Editing a minibinder against TusC/DsrF

The starting design is a 65-residue minibinder that rests its third helix, and the loop leading into it, against the sulfur relay protein TusC/DsrF from Halotalea alkalilenta. All structures and binding outcomes here are computed rather than measured, so they may be mistaken.

Target sequence: MPDTPVSLLIVVRHAPHGTSWLREALDLALVGATFGCEVALHFCDEGVMALVEGQGAGALGQKGTAPTLDVLALYDIERLYVDEASLSERGLDTEALAHEVEFAELAELVREYDRVFTF

Starting binder: SSEEEEEEERARAVQERFIRKLAERLGKDEEELREEFNSPGFPKIFPGFSFNEDPILELLEIIFQ

Co-folded model of the target and the binder:
């Protein structure tokens, strides 16, 4: 394992419902953390909806099995960023969010990471 | 339980598939890569319910280069 971790930025653009995009993003994040990467996520466009609804599904979340963003903390992934414009365009602010996040411009953020994946 | 044994068997099959595909992408010997993945203390991949393995393989290529 390298002594200098690879930094990984995962951009979530798609809404969590009806597709596998969010699950694919979370799977990649967990693998990255398992191998010692510094992992962060950025939510923009329809992806911000992942921050609002939580991802539990079915009766009290049992049936869904899809990972919720809460799983990220189990892997020590704490850097969650959100595009402010994407929230304001949807009439949302950080108080509407179920998760603690920081505002960041994606264009600025991508310069700080070794690898960027978009979902 | 037998369900746990079946889950573990599926996880091993998934890991073997990743090893083969990763070896092909890196141009490395599959057996050498398998020995590394199975070595003590090496992180294990538990991709469970991933529907798209390609981003994971791309990341592993970066890590193992």
């Amino acid at each position: 394992m390298p002594d200098t971790p690879v930094s990984l930025l995962i951009v979530v653009r798609h809404a969590p419902h009806g597709t596998s995009w969010l699950r694919e993003a979370l799977d990649l994040a967990l693998v990255g953390a398992t191998f010692g990467c510094e992992v962060a996520l950025h939510f923009c466009d329809e992806g911000v909806m992942a921050l609002v609804e939580g991802q539990g599904a079915g009766a009290l979340g049992q049936k869904g099995t899809a990972p919720t963003l809460d799983v990220l903390a189990l892997y020590d992934i704490e850097r969650l960023y959100v595009d402010e414009a994407s929230l304001s365009e949807r009439g949302l602010d950080t108080e509407a969010l179920a998760h603690e996040v920081e505002f960041a411009e994606l264009a600025e953020l991508v310069r700080e990471y070794d690898r960027v994946f978009t979902f | 339980s037998s369900e746990e044994e079946e889950e573990e068997e599926r996880a091993r099959a998934v890991q073997e598939r990743f090893i083969r595909k990763l070896a092909e992408r890196l141009g490395k010997d599959e057996e050498e890569l398998r020995e590394e993945f199975n070595s003590p203390g090496f992180p294990k991949i538990f991709p469970g319910f991933s529907f798209n393995e390609d981003p994971i393989l791309e990341l592993l290529e970066i890590i193992f280069q």

Along that helix, the binder's P55, I56, L59, L60, I63 and F64 meet a nonpolar surface formed by the target's L8, L28, V31, F35, C37, F117 and F119. The loop runs from target F35 to the more polar S20 and E24. Each variant edits the incumbent, meaning the best binder so far, and is compared with it.

What does N52→E/L59→F do to binding? Binder N52, in the loop, lies against target E24, while L59, in the third helix, touches target L8 and L28.

Prediction: It weakens binding greatly, and the starting design stays. No reliable pose emerges, so any explanation is an inference. Glutamate may repel target E24, and phenylalanine may be too bulky for the leucine's place.

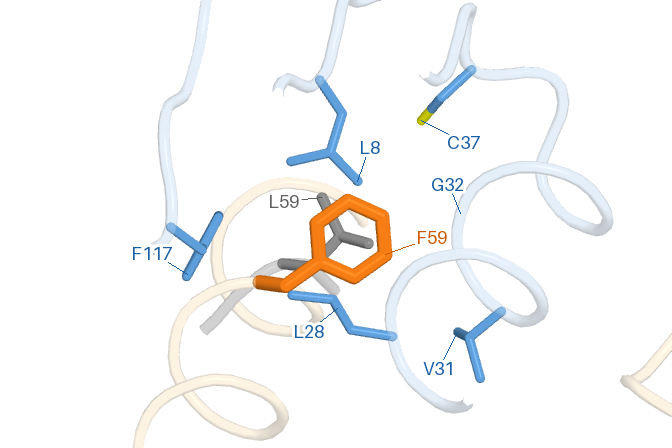
L59→F near target L8, L28 and F117, with the old side chain in gray, the new one in orange and target residues in blue. These views use one predicted model apiece and draw its polar contacts as dashes; only those that persist from model to model count as bonds in the text.

Does F51→Y/I62→R make the binder stick better? Its loop residue F51 touches target S20, and I62, in the third helix, leans on target R115.

Prediction: No, binding stays roughly where it was, and the edits are dropped. Both residues keep their partners, with Y51 also reaching target E24 and R62 reaching target V6. Binder I56 picks up target L28. Extra contacts alone do not seem to be enough.

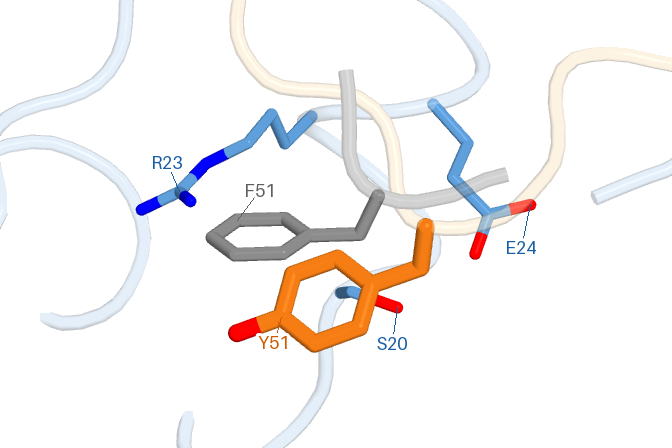
F51→Y beside target S20, R23 and E24.

Is the binder worse after F49→M/F51→L/P55→I? In its loop, F49 grazes target D27 and F51 meets target S20. P55, early in the third helix, sits against target L28, F117 and F119.

Prediction: Yes, it binds worse than the incumbent. Its placement is too uncertain for contacts to explain the loss or single out an edit.

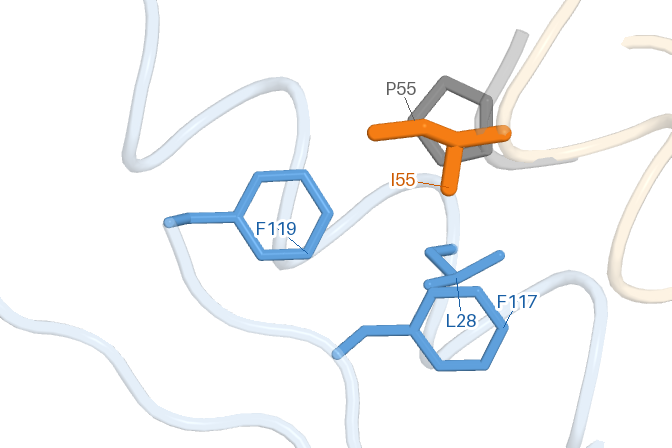
P55→I among target L28, F117 and F119.

How does N52→M/L59→R affect binding? The binder's asparagine neighbors target E24, and its leucine rests on target L8 and L28.

Prediction: It weakens binding sharply. There is no dependable pose to inspect, but burying a charged arginine among leucines is generally costly. Losing the polar amide at binder position 52 may also matter.

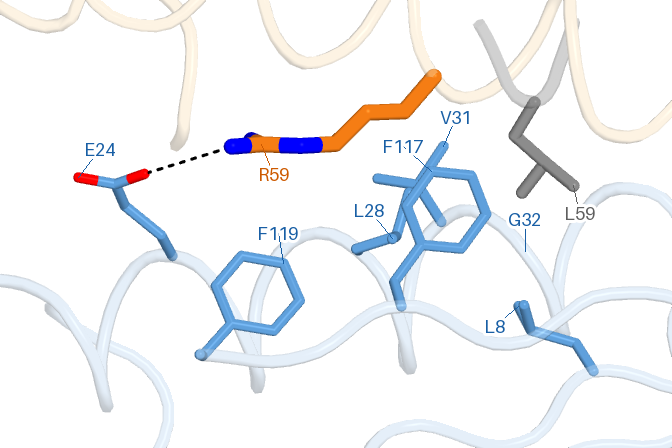
L59→R with target L8, E24, L28 and their neighbors.

Does N52→K/L59→F/L60→W give a tighter hold? Binder N52 touches target E24, L59 touches target L8 and L28, and the next helix residue, L60, lies on target F35.

Prediction: No, it makes binding far worse, with no clear bound arrangement. Lysine could in principle pair with target E24, but two larger aromatic side chains may crowd the helix off the surface.

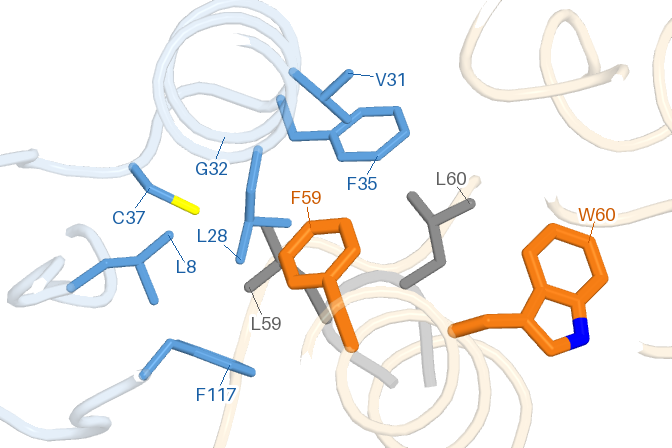
L59→F and L60→W near target L8, L28 and F35.

Does P43→E/F49→M/N52→E leave the binder worse off? All three sit in its loop, with P43 against target M1, T34 and F35, F49 just reaching target D27, and N52 beside target E24.

Prediction: Yes, it binds worse. The new contacts are uncertain. Replacing proline may loosen the loop, and glutamate at 52 would again bring like charges together.

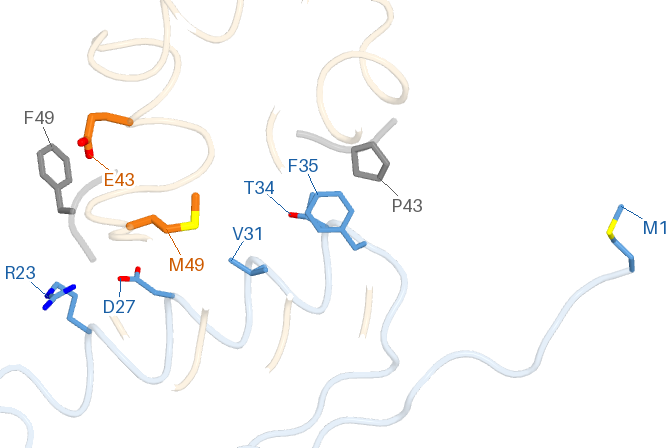
F49→M and P43→E with target M1, D27, T34 and F35.

What happens to binding with L59→K/L60→I/I63→L? In the binder's third helix, L59 meets target L8 and L28, L60 meets target F35, and I63 meets target F35 and C37.

Prediction: Binding becomes much weaker, and no convincing pose is found. Lysine is the likeliest cause, since it brings charge to a nonpolar patch, although the two milder swaps also alter the shape of the helix face.

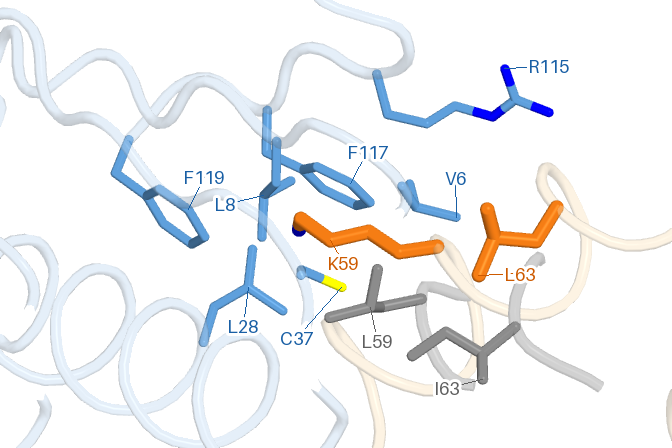
I63→L and L59→K, laid onto the earlier design's pose, near target L8, L28 and C37.

Does F49→M/F51→L/I62→A improve the binder's grip? Its F49 skims target D27, F51 touches target S20, and I62 touches target R115.

Prediction: No, binding is about the same, so the starting design remains the incumbent. M49 now lies on target V31 and L51 on target R23, while A62 still reaches target R115. Binder position 62 apparently does not need a large side chain.

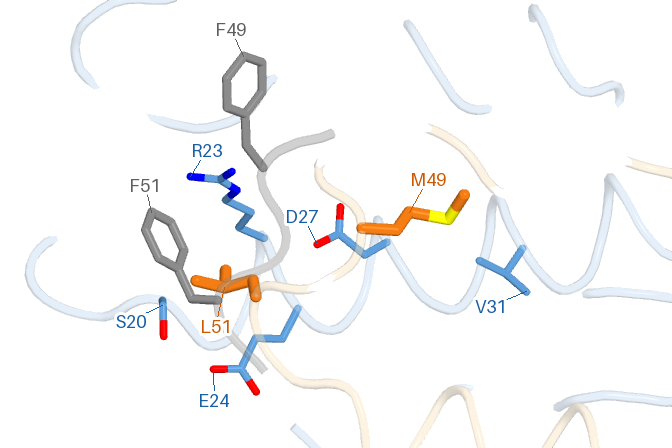
F51→L and F49→M beside target S20, R23, D27 and V31.

Is P43→H/I56→Y a step down from the incumbent? The binder's loop proline contacts target M1, T34 and F35, and I56, in the third helix, rests on target V31.

Prediction: Yes, it binds far worse and cannot be placed with confidence. Tyrosine may be too large for the space against the target's helix, though the lost proline could contribute as well.

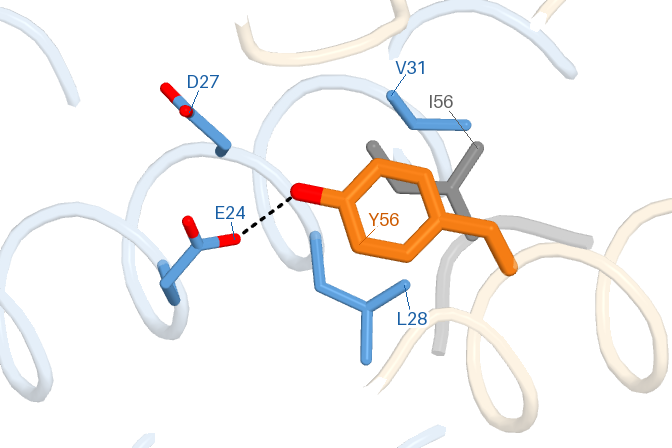
I56→Y near target E24, D27, L28 and V31.

What does K44→G/I45→M/N52→F do to binding? Along the binder's loop, K44 brushes target T34, I45 lies on target F35, and N52 meets target E24.

Prediction: It weakens binding, and the pose is unresolved. Glycine may make the loop too flexible, and phenylalanine offers the acidic target E24 no conventional hydrogen bond.

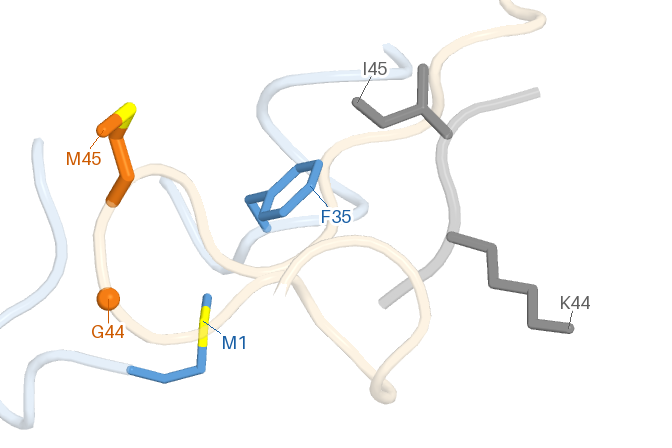
I45→M and K44→G, laid onto the earlier design's pose, with target M1 and F35.

Does P40→V/F51→L make the binder stick better? P40, in its second helix, has no lasting contact with the target, and F51 touches target S20.

Prediction: Yes, it improves binding greatly, and this variant becomes the incumbent. V40 settles on target T34 and F35, while L51 only grazes target R23. Binder F37 gains target F35 as binder P43 and I45 leave it. P43 also picks up target V31, and I56 picks up target L28.

The likely reason is that valine brings the second helix into the interface, supplying a nonpolar side chain and the backbone NH that proline lacks. Earlier variants containing F51→L show no predicted gain, which points toward the valine, but neither edit is tested alone.

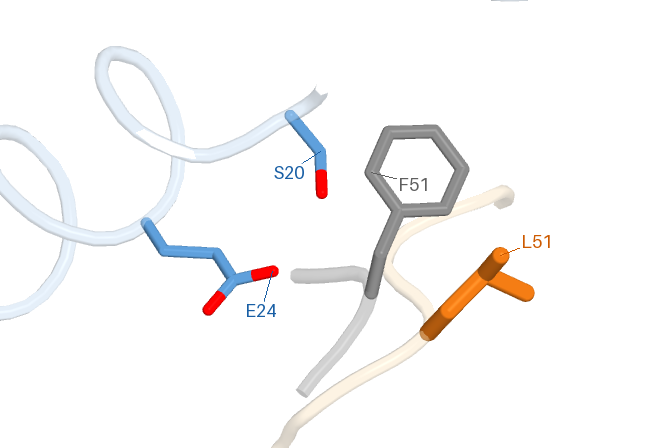
F51→L beside target S20 and E24.

Is the binder worse after F37→Y/L51→H/L59→I? Its F37, in the second helix, now lies on target F35, L51 lightly touches target R23, and L59 sits on target L8 and L28.

Prediction: Yes, it binds far worse. The new contacts look reasonable: Y37 keeps target F35, H51 hydrogen-bonds to target R23, and I59 adds target F117. However, binder V40 loses target T34, and P43 trades target V31 for F35. These shifts hardly explain so large a loss. Tyrosine's hydroxyl or isoleucine's branching may spoil a close fit.

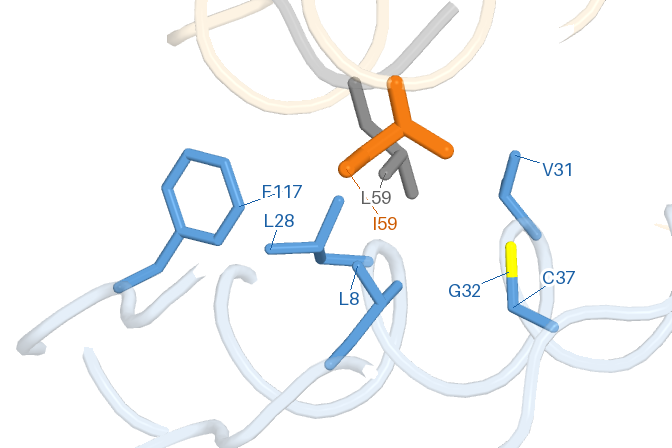
L59→I among target L8, L28 and F117.

How does S50→D/P55→I/E61→V change binding? Neither the binder's loop residue S50 nor its third-helix residue E61 contacts the target consistently. P55 lies against target L28, F117 and F119.

Prediction: It strengthens binding, and all three edits are carried forward. I55 keeps the proline's partners, D50 just reaches target R23, and V61 makes no regular contact. Binder I62 gains target F117 as E58 loses it, and binder I56 loses target L28.

Isoleucine may fill the aromatic patch better, and aspartate may be drawn to the arginine's positive charge. P55→I also appears in an earlier losing variant, so its presence alone does not ensure a gain.

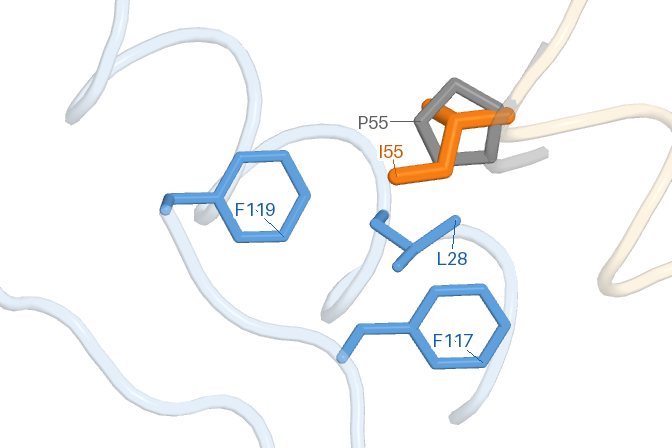
P55→I against target L28, F117 and F119.

Does N38→E/I56→V/I62→A help the binder hold on? Its N38, in the second helix, has no settled target partner. I56 touches target V31, and I62 now spans target V6, R115 and F117.

Prediction: Yes, it improves binding, making this the new incumbent. V56 touches target L28 and V31, A62 keeps only target R115, and E38 still has no steady partner. The pose shifts, bringing binder F46 onto target V31 and T34 and binder F49 onto target D27, while P43 leaves target T34. Smaller helix side chains may let the loop settle more snugly, though the edits' effects cannot be separated.

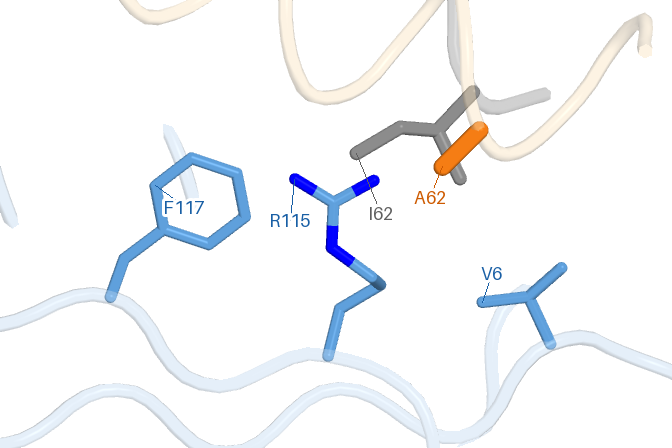
I62→A near target V6, R115 and F117.

Does F37→Y/A62→Q make a poorer binder than the incumbent? Binder F37 rests on target F35, and A62 on target R115.

Prediction: Yes, it binds far worse. Both new residues keep those partners, and binder F49 loses target D27, which says little about the size of the drop. Both variants with F37→Y fare badly, suggesting that a hydroxyl is unwelcome there. Position 62 tolerates arginine in an earlier design, but glutamine could still be costly in the shifted pose.

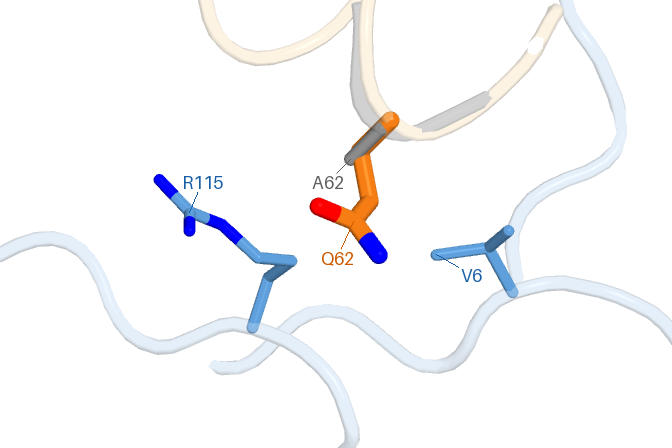
A62→Q beside target V6 and R115.

What does F46→T/F49→M/D50→P do to binding? In the binder's loop, F46 covers target L30, V31 and T34, and F49 lies on target D27 and L30. The backbone of D50 hydrogen-bonds to target R23.

Prediction: It weakens binding, and the incumbent stays. T46 and P50 lose steady contact, M49 moves to target R23, and the pose shifts so that binder P43 meets target V31 and T34. Removing the aromatic rings probably leaves the target's helix less well covered, while proline may bend the backbone away from its hydrogen bond.

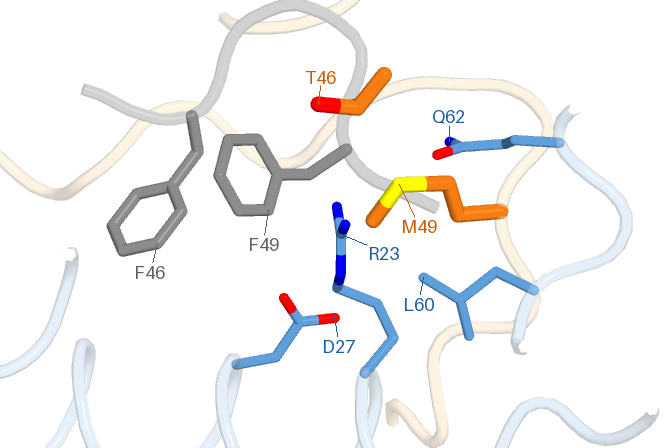
F46→T and F49→M, with the old binder laid onto the new pose, near target R23 and D27.

The best design overall carries N38→E/P40→V/S50→D/F51→L/P55→I/I56→V/E61→V/I62→A. It is predicted to bind far better than the start, and its interface is modelled with confidence.

Final binder: SSEEEEEEERARAVQERFIRKLAERLGKDEEELREEFESVGFPKIFPGFDLNEDIVLELLVAIFQ

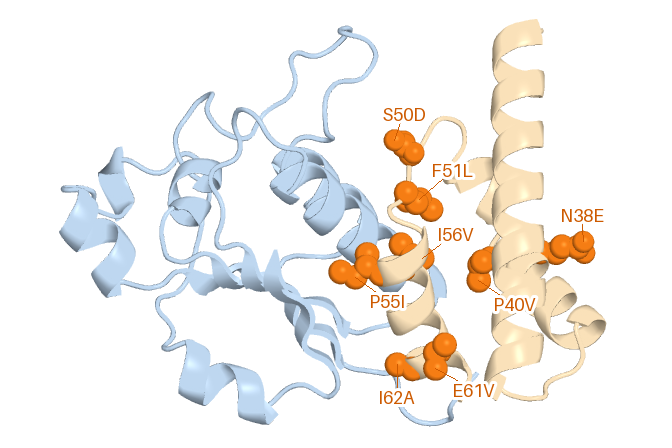
The whole final complex, with the target in pale blue, the binder in pale orange and side chains that differ from the start as orange spheres.

Against this target, the predictions favor a closely fitted nonpolar helix face. The binder keeps leucine at 59 against target L8, L28 and F117, with isoleucine at 55 on target F117 and F119 and valine at 56 on target L28 and V31. Alanine is enough at 62. Target F35 is surrounded by the binder's nonpolar F37, V40, F42, L60, I63 and F64.

In the binder's loop, the favored design lays phenylalanines 46 and 49 over target L30, then turns polar at the charged edge, where the D50 backbone hydrogen-bonds to target R23 and N52 to target E24. The predictions argue against charge, extra bulk or altered branching at binder position 59, large aromatics at 56 and 60, tyrosine at 37, and replacing P43 or N52. Every variant combines edits, so these cautions are inferences, best supported at 59 and 52, where several different replacements all accompany weaker predicted binding.